A tyrosine on a loop stood out in this binding site, among mostly helical residues that offered hydrophobic surface and several charges. The target was a ribosomal protein eL8/eL30/eS12/Gadd45 domain-containing protein from Ligilactobacillus pobuzihii, and the binder was a 126-residue nanobody.

Target sequence: MRARKVITGTDTVLKQVRARQVVLVFVANNCAENTRKRFNDKCRSYDISLSQVYSEREISTAIGQKRSVIAVTDKGFGRKMLELLST

Starting nanobody: QVQLVESGGGLVQAGGSLRLSCAVSGRTSSNYAMGWFRQAPGKEREFVATINGSGRGTLYADSVKGRFTISRDTAKNMVFLQMNSLKIEDTALYYCAVGDSSGFPLGFLEGAYPYWGQGTQVTVSS

Here is the predicted structure of the unmutated complex.
């Protein structure tokens, strides 16, 4: 079983959204407005879930590098993470 | 200061069961995620399971889904890992980890957990 379940970075995540290779995108709630709009538009267009519940600091701490955008690639983890967000 | 103490590790035959416990001290009652990670010799530490603050949300690594169950006792600040149908591949040092203040959907990442135990060894023999 591959351990990697997350990809990071604005351009990388956008590419994978267009390829429908991600299940859930996190965009920092304090990111630049044009970045927020780009991801909202793209995720809606490709029917991919997006969450903005976390700041850049919170995202960066969790992944161990400074990032404002990350995405979950694993369908099972992505679905369960959406459940965790609602509980 | 937050302290985590794992217990319940040991030697068990393949197909057997083991229950790990983790006692958390140094925190008041608060809603936070708890998780288990493991590290086999020569491998990177990997995610096993996490449970959110309410105890209703759980996430499992594919390799343990259906065999392991994470649970918590919020009143006693404890988290548990019930391990059934153990395989030789489950042999590892098992770490308990605790989040900072609330449930965290990124709880499969080590960075989501500022507090860690020293680990308890689980060895599965044929």
């Amino acid at each position: 079983m591959r351990a990697r379940k997350v990809i990071t970075g604005t351009d990388t995540v956008l590419k994978q959204v267009r390829a429908r290779q991600v299940v859930l995108v996190f965009v920092a709630n304090n990111c630049a407005e044009n970045t927020r709009k780009r991801f909202n538009d793209k995720c809606r267009s490709y029917d991919i879930s997006l969450s903005q519940v976390y700041s850049e600091r919170e995202i960066s701490t969790a992944i161990g590098q400074k990032r404002s955008v990350i995405a979950v690639t694993d369908k099972g983890f992505g679905r369960k993470m959406l459940e965790l967000l609602s509980t | 200061q937050v302290q985590l103490v794992e217990s319940g590790g040991g030697l068990v035959q393949a197909g057997g069961s083991l229950r790990l416990s983790c006692a958390v001290s140094g925190r008041t009652s608060s809603n936070y995620a708890m998780g288990w990670f493991r590290q086999a010799p020569g491998k990177e530490r990997e995610f096993v399971a996490t449970i959110n603050g309410s105890g209703r949300g759980t996430l499992y690594a594919d390799s343990v889904k259906g065999r392991f169950t994470i649970s918590r006792d919020t009143a006693k600040n404890m988290v548990f890992l019930q391990m059934n149908s153990l395989k030789i591949e489950d042999t590892a040092l098992y770490y308990c980890a605790v989040g900072d203040s609330s449930g965290f959907p990124l709880g499969f990442l080590e960075g989501a957990y500022p507090y860690w135990g020293q680990g308890t060894q689980v060895t599965v023999s044929s």

Numbering runs sequentially along each chain and follows no antibody scheme. At the start, the binder's CDR3 laid Pro105, Leu106, Phe108 and Leu109 against hydrophobic target residues, including that tyrosine, Tyr54. Framework Phe47 and CDR2 Leu59 met the target's Phe77. Every structure and binding outcome here came from computation, not experiment.

## Variant 1: S102R+G103L

Binding was evaluated for S102R+G103L, which was predicted to help. In CDR3, Ser102 had lacked a steady contact and Gly103 had only grazed target Tyr54. The new Arg102 formed a salt bridge with target Glu58 and hydrogen bonds to the target's Val53 backbone and, through its own backbone, Tyr54. Leu103 packed against target Tyr54 and Glu58. Either charge pairing or added hydrophobic surface could explain the gain, and this variant became the current lead.

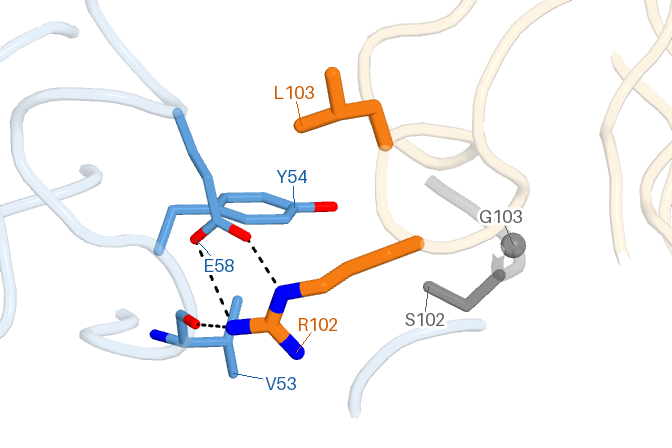
S102R+G103L beside target Val53, Tyr54 and Glu58, with old side chains gray, new ones orange and target residues blue. Each close-up shows one of several predicted models, with close polar atoms joined by dashes; the text goes by what most predictions agree on, which may be fewer bonds.

## Variant 2: T58Q+L109W

With T58Q+L109W applied, predicted binding was greatly reduced, and the pair was dropped. CDR2 Thr58 had only brushed target Lys80, while CDR3 Leu109 had rested on target Ala62. The variant could not be placed reliably on the target. Tryptophan may have been too bulky, although its effect was not isolated.

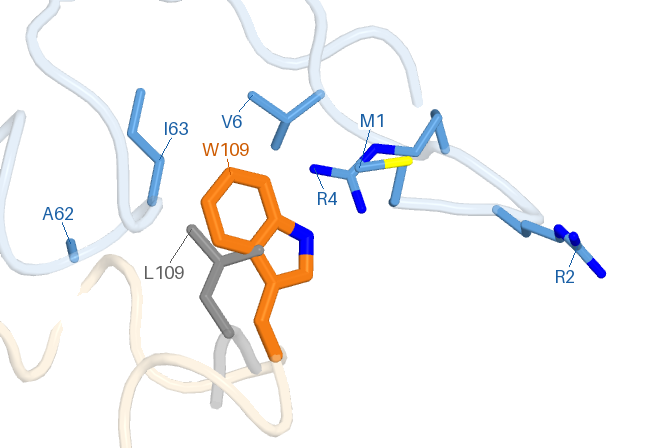
L109W with target Met1, Arg2, Arg4, Val6, Ala62 and Ile63.

## Variant 3: F108Y+L109K

The F108Y+L109K replacements severely compromised modelled affinity and were not kept. In CDR3, Phe108 had lain against target Val6, Phe77 and Met81, and Leu109 against target Ala62. No dependable bound structure emerged. A hydroxyl and a charge are both costly to bury against nonpolar residues, so either could have contributed.

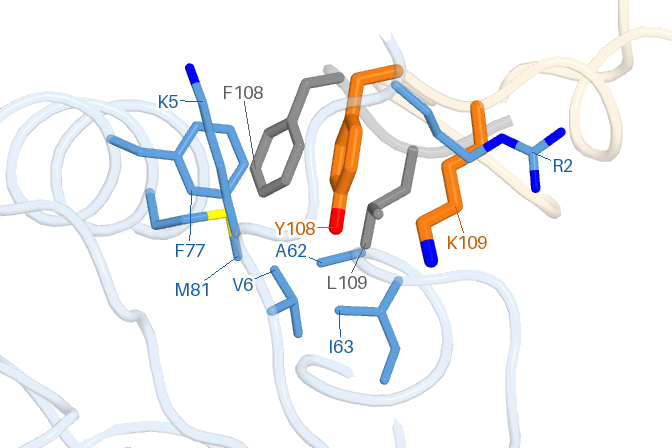
F108Y+L109K with target Val6, Ala62, Ile63, Phe77 and Met81 among the residues shown.

## Variant 4: L59R+F108S

L59R+F108S was predicted to hurt binding badly, so the current lead stood. CDR2 Leu59 had leaned on target Lys80, and Phe108 on the target's Val6, Phe77 and Met81. The new binding geometry was uncertain. Serine plausibly left that hydrophobic patch uncovered, while arginine may have brought positive charge too near the lysine.

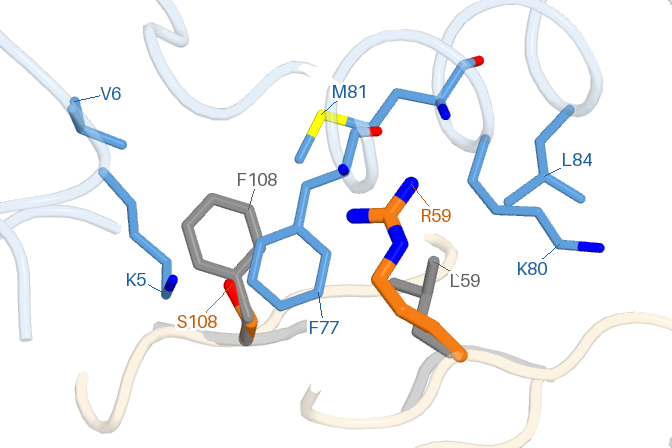
L59R+F108S laid onto the earlier design's pose, near target Val6, Phe77, Lys80 and Met81.

## Variant 5: G57S+D100E

With G57S+D100E applied, computed binding was enhanced, and both replacements entered the current lead. CDR2 Ser57 only grazed target Leu84, as glycine had, and neither acid at CDR3 position 100 held a steady target contact. The contacts did not explain this gain.

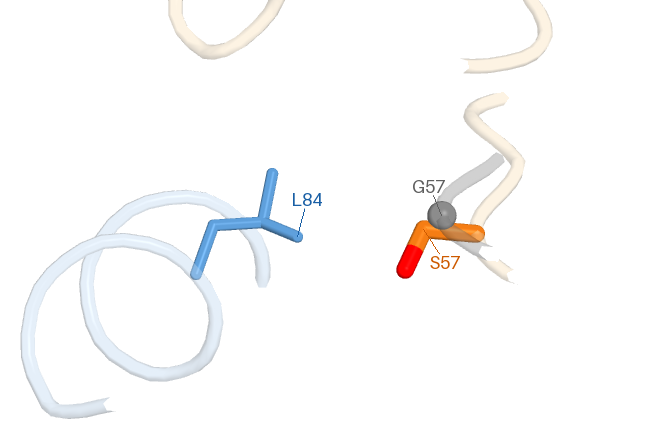
G57S beside target Leu84.

## Variant 6: L59K

The L59K replacement sharply compromised predicted affinity and was discarded. Binder Leu59 had packed against target Phe77 and Lys80, whereas lysine lay against target Lys80 and Leu84. Losing the aromatic partner and pairing two positive side chains were the likely costs.

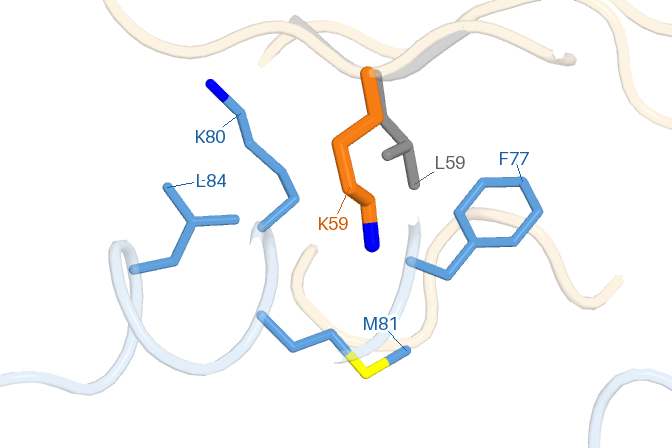
L59K with target Phe77, Lys80, Met81 and Leu84.

## Variant 7: S57M

Binding was evaluated for S57M, which hurt it in the model, so Ser57 stayed. Methionine turned this CDR2 position's glancing touch on target Leu84 into fuller packing. The added contact brought no benefit, and the cause of the loss was unclear.

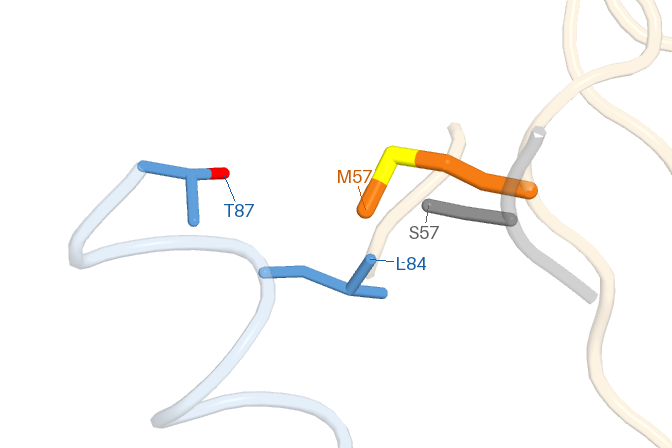
S57M with target Leu84 and Thr87.

## Variant 8: P105L

With P105L applied, binding was expected to be enhanced, and the replacement joined the current lead. CDR3 Pro105 had packed only against target Leu85. Leucine also reached target Phe26, Tyr54, Met81 and Leu84, and its backbone hydrogen-bonded to Tyr54. Unlike proline, leucine has a projecting side chain and a free backbone NH, and both may have helped.

Nearby, binder Leu103 gained packing against target Glu58 and binder Leu106 against target Ile70, while Arg102 lost its packing against target Tyr54.

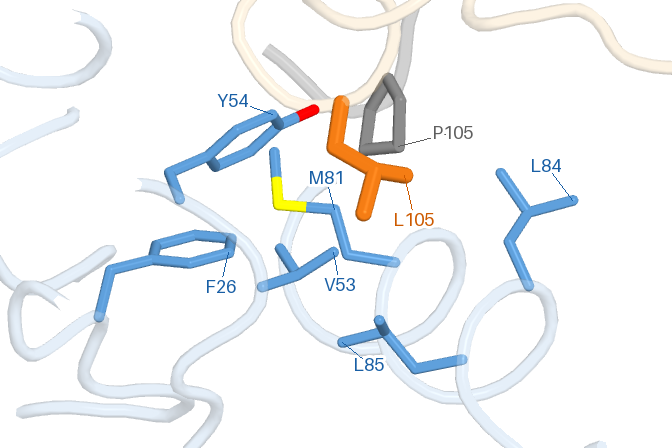
P105L with target Phe26, Val53, Tyr54, Met81, Leu84 and Leu85.

## Variant 9: S101A

The S101A replacement left predicted affinity about the same and was not adopted. Neither residue at this CDR3 position engaged the target steadily, suggesting that the hydroxyl mattered little. Binder Leu105 lost contact with target Phe26 at no evident cost.

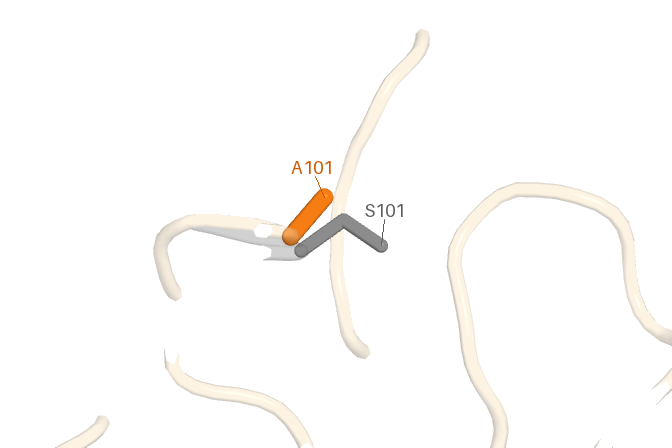
S101A, with no target residue near enough to draw.

## Variant 10: T58Y+R102Y

Binding was evaluated for T58Y+R102Y, which was predicted to hurt, and the current lead was retained. Binder Tyr58 skimmed target Lys80, just as threonine had. Binder Tyr102 kept the backbone hydrogen bond to target Tyr54 and the packing against Glu58, but lost the salt bridge and the bond to the target's Val53 backbone. Those losses were the likelier cause, since a neutral ring cannot supply arginine's charge.

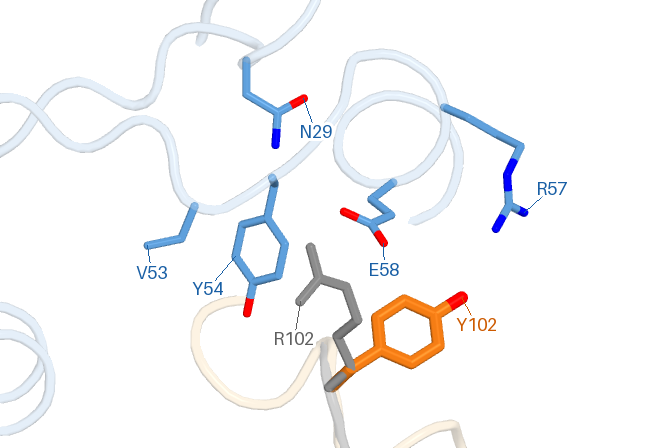
R102Y with target Asn29, Val53, Tyr54, Arg57 and Glu58.

## Variant 11: L103Q+F104I+L106H

With L103Q+F104I+L106H applied, modelled binding fell steeply, and none of the replacements was kept. In CDR3, Leu103 had covered target Tyr54 and Glu58, Phe104 had met target Leu84, and Leu106 had nestled among target Phe26, Tyr54, Ala62 and Ile70. No trustworthy complex was obtained. Polar replacements for the leucines probably suited this largely nonpolar surface poorly, though losing the phenyl ring may also have mattered.

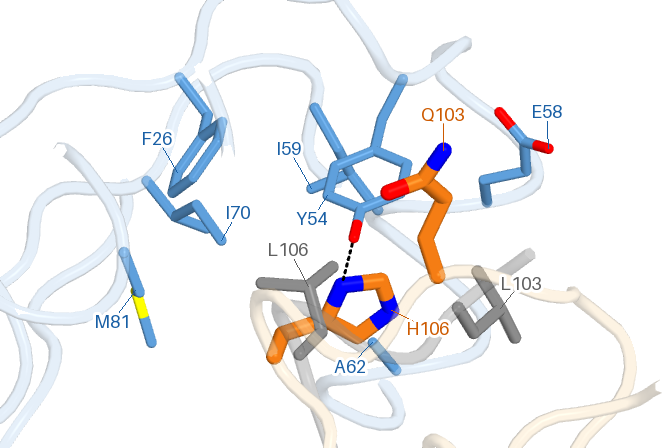
L103Q+L106H with target Phe26, Tyr54, Glu58, Ile59, Ala62, Ile70 and Met81.

## Variant 12: L109S+G111I

The L109S+G111I replacements compromised computed affinity and were set aside. CDR3 Leu109 had packed against target Met1, Ala62 and Ile63, while serine offered a hydrogen bond to the Ala62 backbone. Binder Ile111 settled on target Ala62 and Ile63, where glycine had scarcely made contact. Binder Ala112 also reached target Ala62, but Leu105 left target Phe26. The new contacts apparently could not make up for those lost.

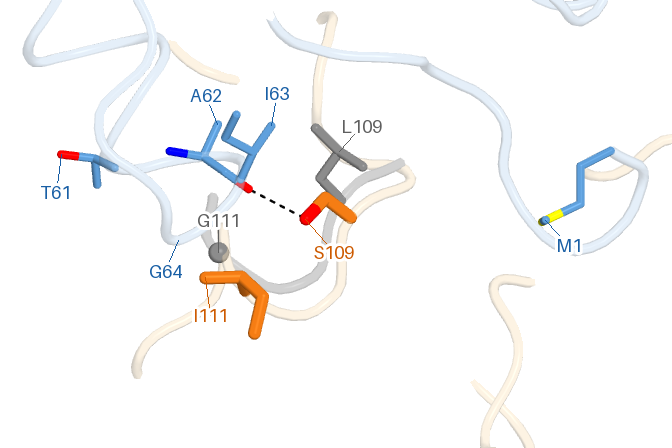
L109S+G111I with target Met1, Thr61, Ala62, Ile63 and Gly64.

## Variant 13: A33V+M34A+F108L

A33V+M34A+F108L was predicted to help binding and became the current lead. CDR1 positions 33 and 34 had no steady target contact before or after. Binder Leu108 kept phenylalanine's contacts with target Val6 and Phe77 and exchanged Met81 for Lys5.

Binder Leu59 gained target Leu84 and binder Leu109 gained target Val6, while Leu105 lost target Phe26 and Met81. The smaller hydrophobic side chain may have let the interface resettle, but indirect help from CDR1 could not be excluded.

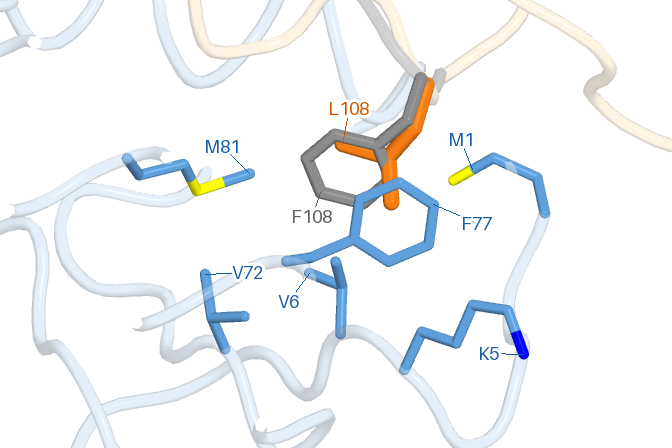
F108L with target Met1, Lys5, Val6, Val72, Phe77 and Met81.

## Variant 14: T58W

With T58W applied, predicted binding was roughly maintained, and Thr58 stayed. Tryptophan, like threonine, only brushed target Lys80 and Leu84, suggesting that this CDR2 position was poorly placed to use extra bulk.

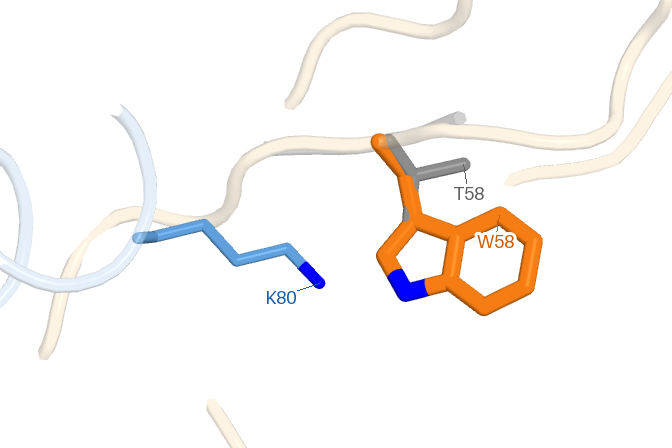
T58W beside target Lys80.

## Variant 15: S57M

The S57M replacement, now on a different background, spared modelled affinity but was not adopted. Methionine again packed against target Leu84, which serine only grazed. The contact paid off in neither background and did not explain why the outcomes differed.

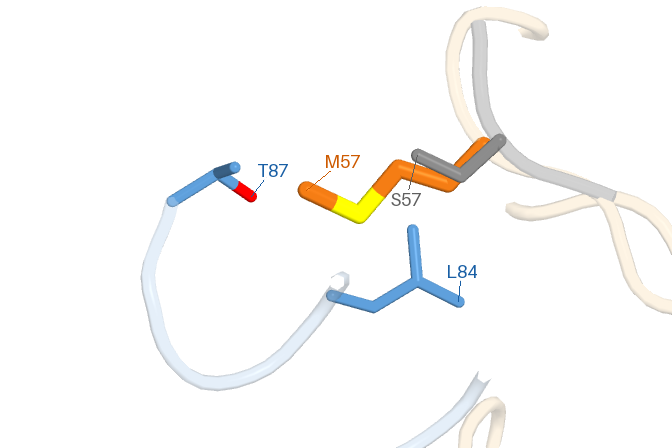
S57M near target Leu84 and Thr87.

## Variant 16: E100D+G111V

Binding was evaluated for E100D+G111V, which hurt it greatly in the model and was rejected. By now, CDR3 Glu100 formed a salt bridge with target Arg57, despite lying near the like-charged Glu58. The shorter aspartate held no steady contact. Binder Gly111 had shared a backbone-to-backbone hydrogen bond with target Ala62, which valine traded for packing against Ile63.

The whole binder shifted. Its Asp62 left target Asp74 to pair with Lys80, and its Arg102 and Leu103 gained packing, but its Leu59 and Phe104 lost target Lys80 and Leu84, respectively. Either reduced reach at 100 or reduced backbone freedom at 111 could have been responsible.

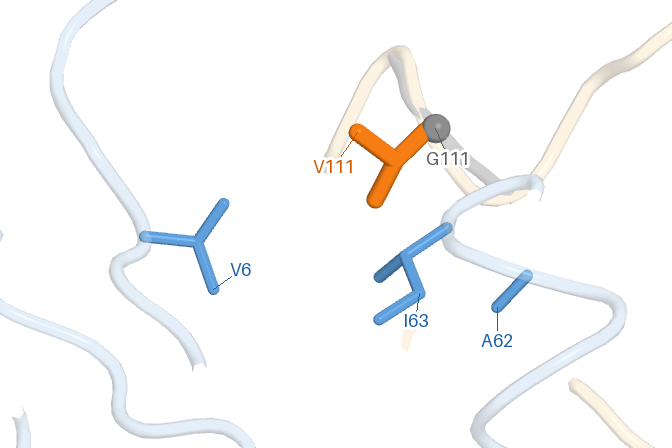
G111V with target Val6, Ala62 and Ile63, the old binder laid onto the new pose.

## Variant 17: L105P

With L105P applied, expected binding was greatly reduced, so Leu105 stayed. Proline kept target Leu85 but gave up packing against target Tyr54 and Leu84, along with the backbone hydrogen bond. Binder Leu106 lost target Ala62 and Leu108 lost target Lys5, although Arg102 gained packing against target Glu58. This reversal supported the inference that leucine's reach and backbone NH suited the site.

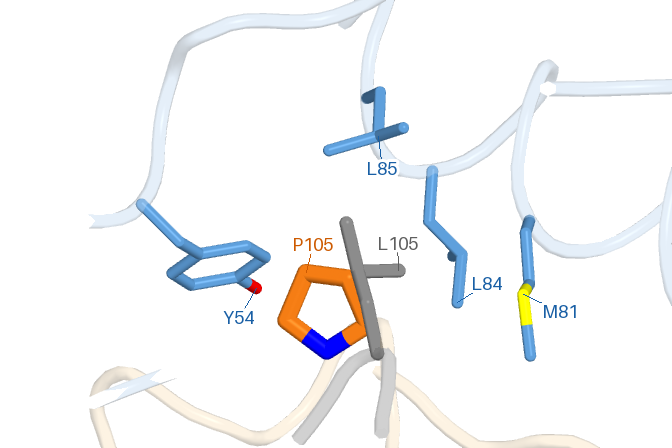
L105P with target Tyr54, Met81, Leu84 and Leu85.

## What the predictions favored

The best design was variant 13, carrying A33V+M34A+G57S+D100E+S102R+G103L+P105L+F108L. It was predicted to bind far better than the starting nanobody, with a confidently modelled interface.

Final sequence: QVQLVESGGGLVQAGGSLRLSCAVSGRTSSNYVAGWFRQAPGKEREFVATINGSGRSTLYADSVKGRFTISRDTAKNMVFLQMNSLKIEDTALYYCAVGESRLFLLGLLEGAYPYWGQGTQVTVSS

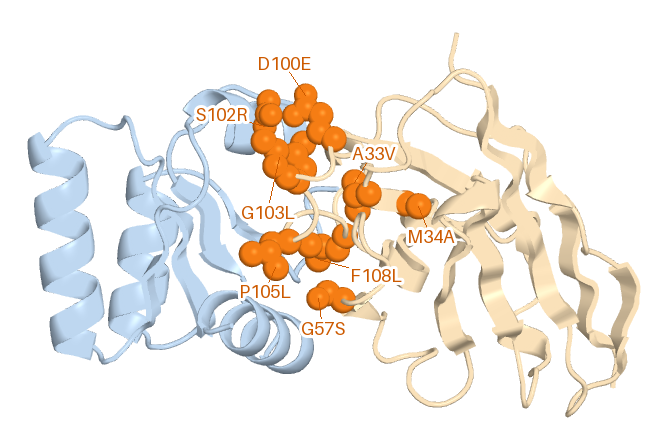
The final complex, with the target pale blue, the binder pale orange and side chains that differ from the start as orange spheres.

The predictions favored a leucine-rich CDR3. Binder Leu103, Leu105 and Leu106 gathered around target Tyr54, Phe104 met target Leu84, and Leu108 and Leu109 together covered target Val6, Ala62 and Phe77. Outside CDR3, binder Phe47 rested on target Phe77, and binder Leu59 on target Lys80 and Leu84. Single replacements supported leucine at 59 and 105 most directly, whereas the other preferences were inferred from combined changes.

Around this hydrophobic core, the models favored binder Arg102 opposite target Glu58, Glu100 within reach of target Arg57, and Gly111 bonded to the backbone of target Ala62. Extra bulk at binder positions 57 and 58 brought no predicted benefit. The predictions argued against lysine at 59 and proline at 105 and, less directly, against polar side chains at 103, 106, 108 and 109, tryptophan at 109, and branched residues at 111.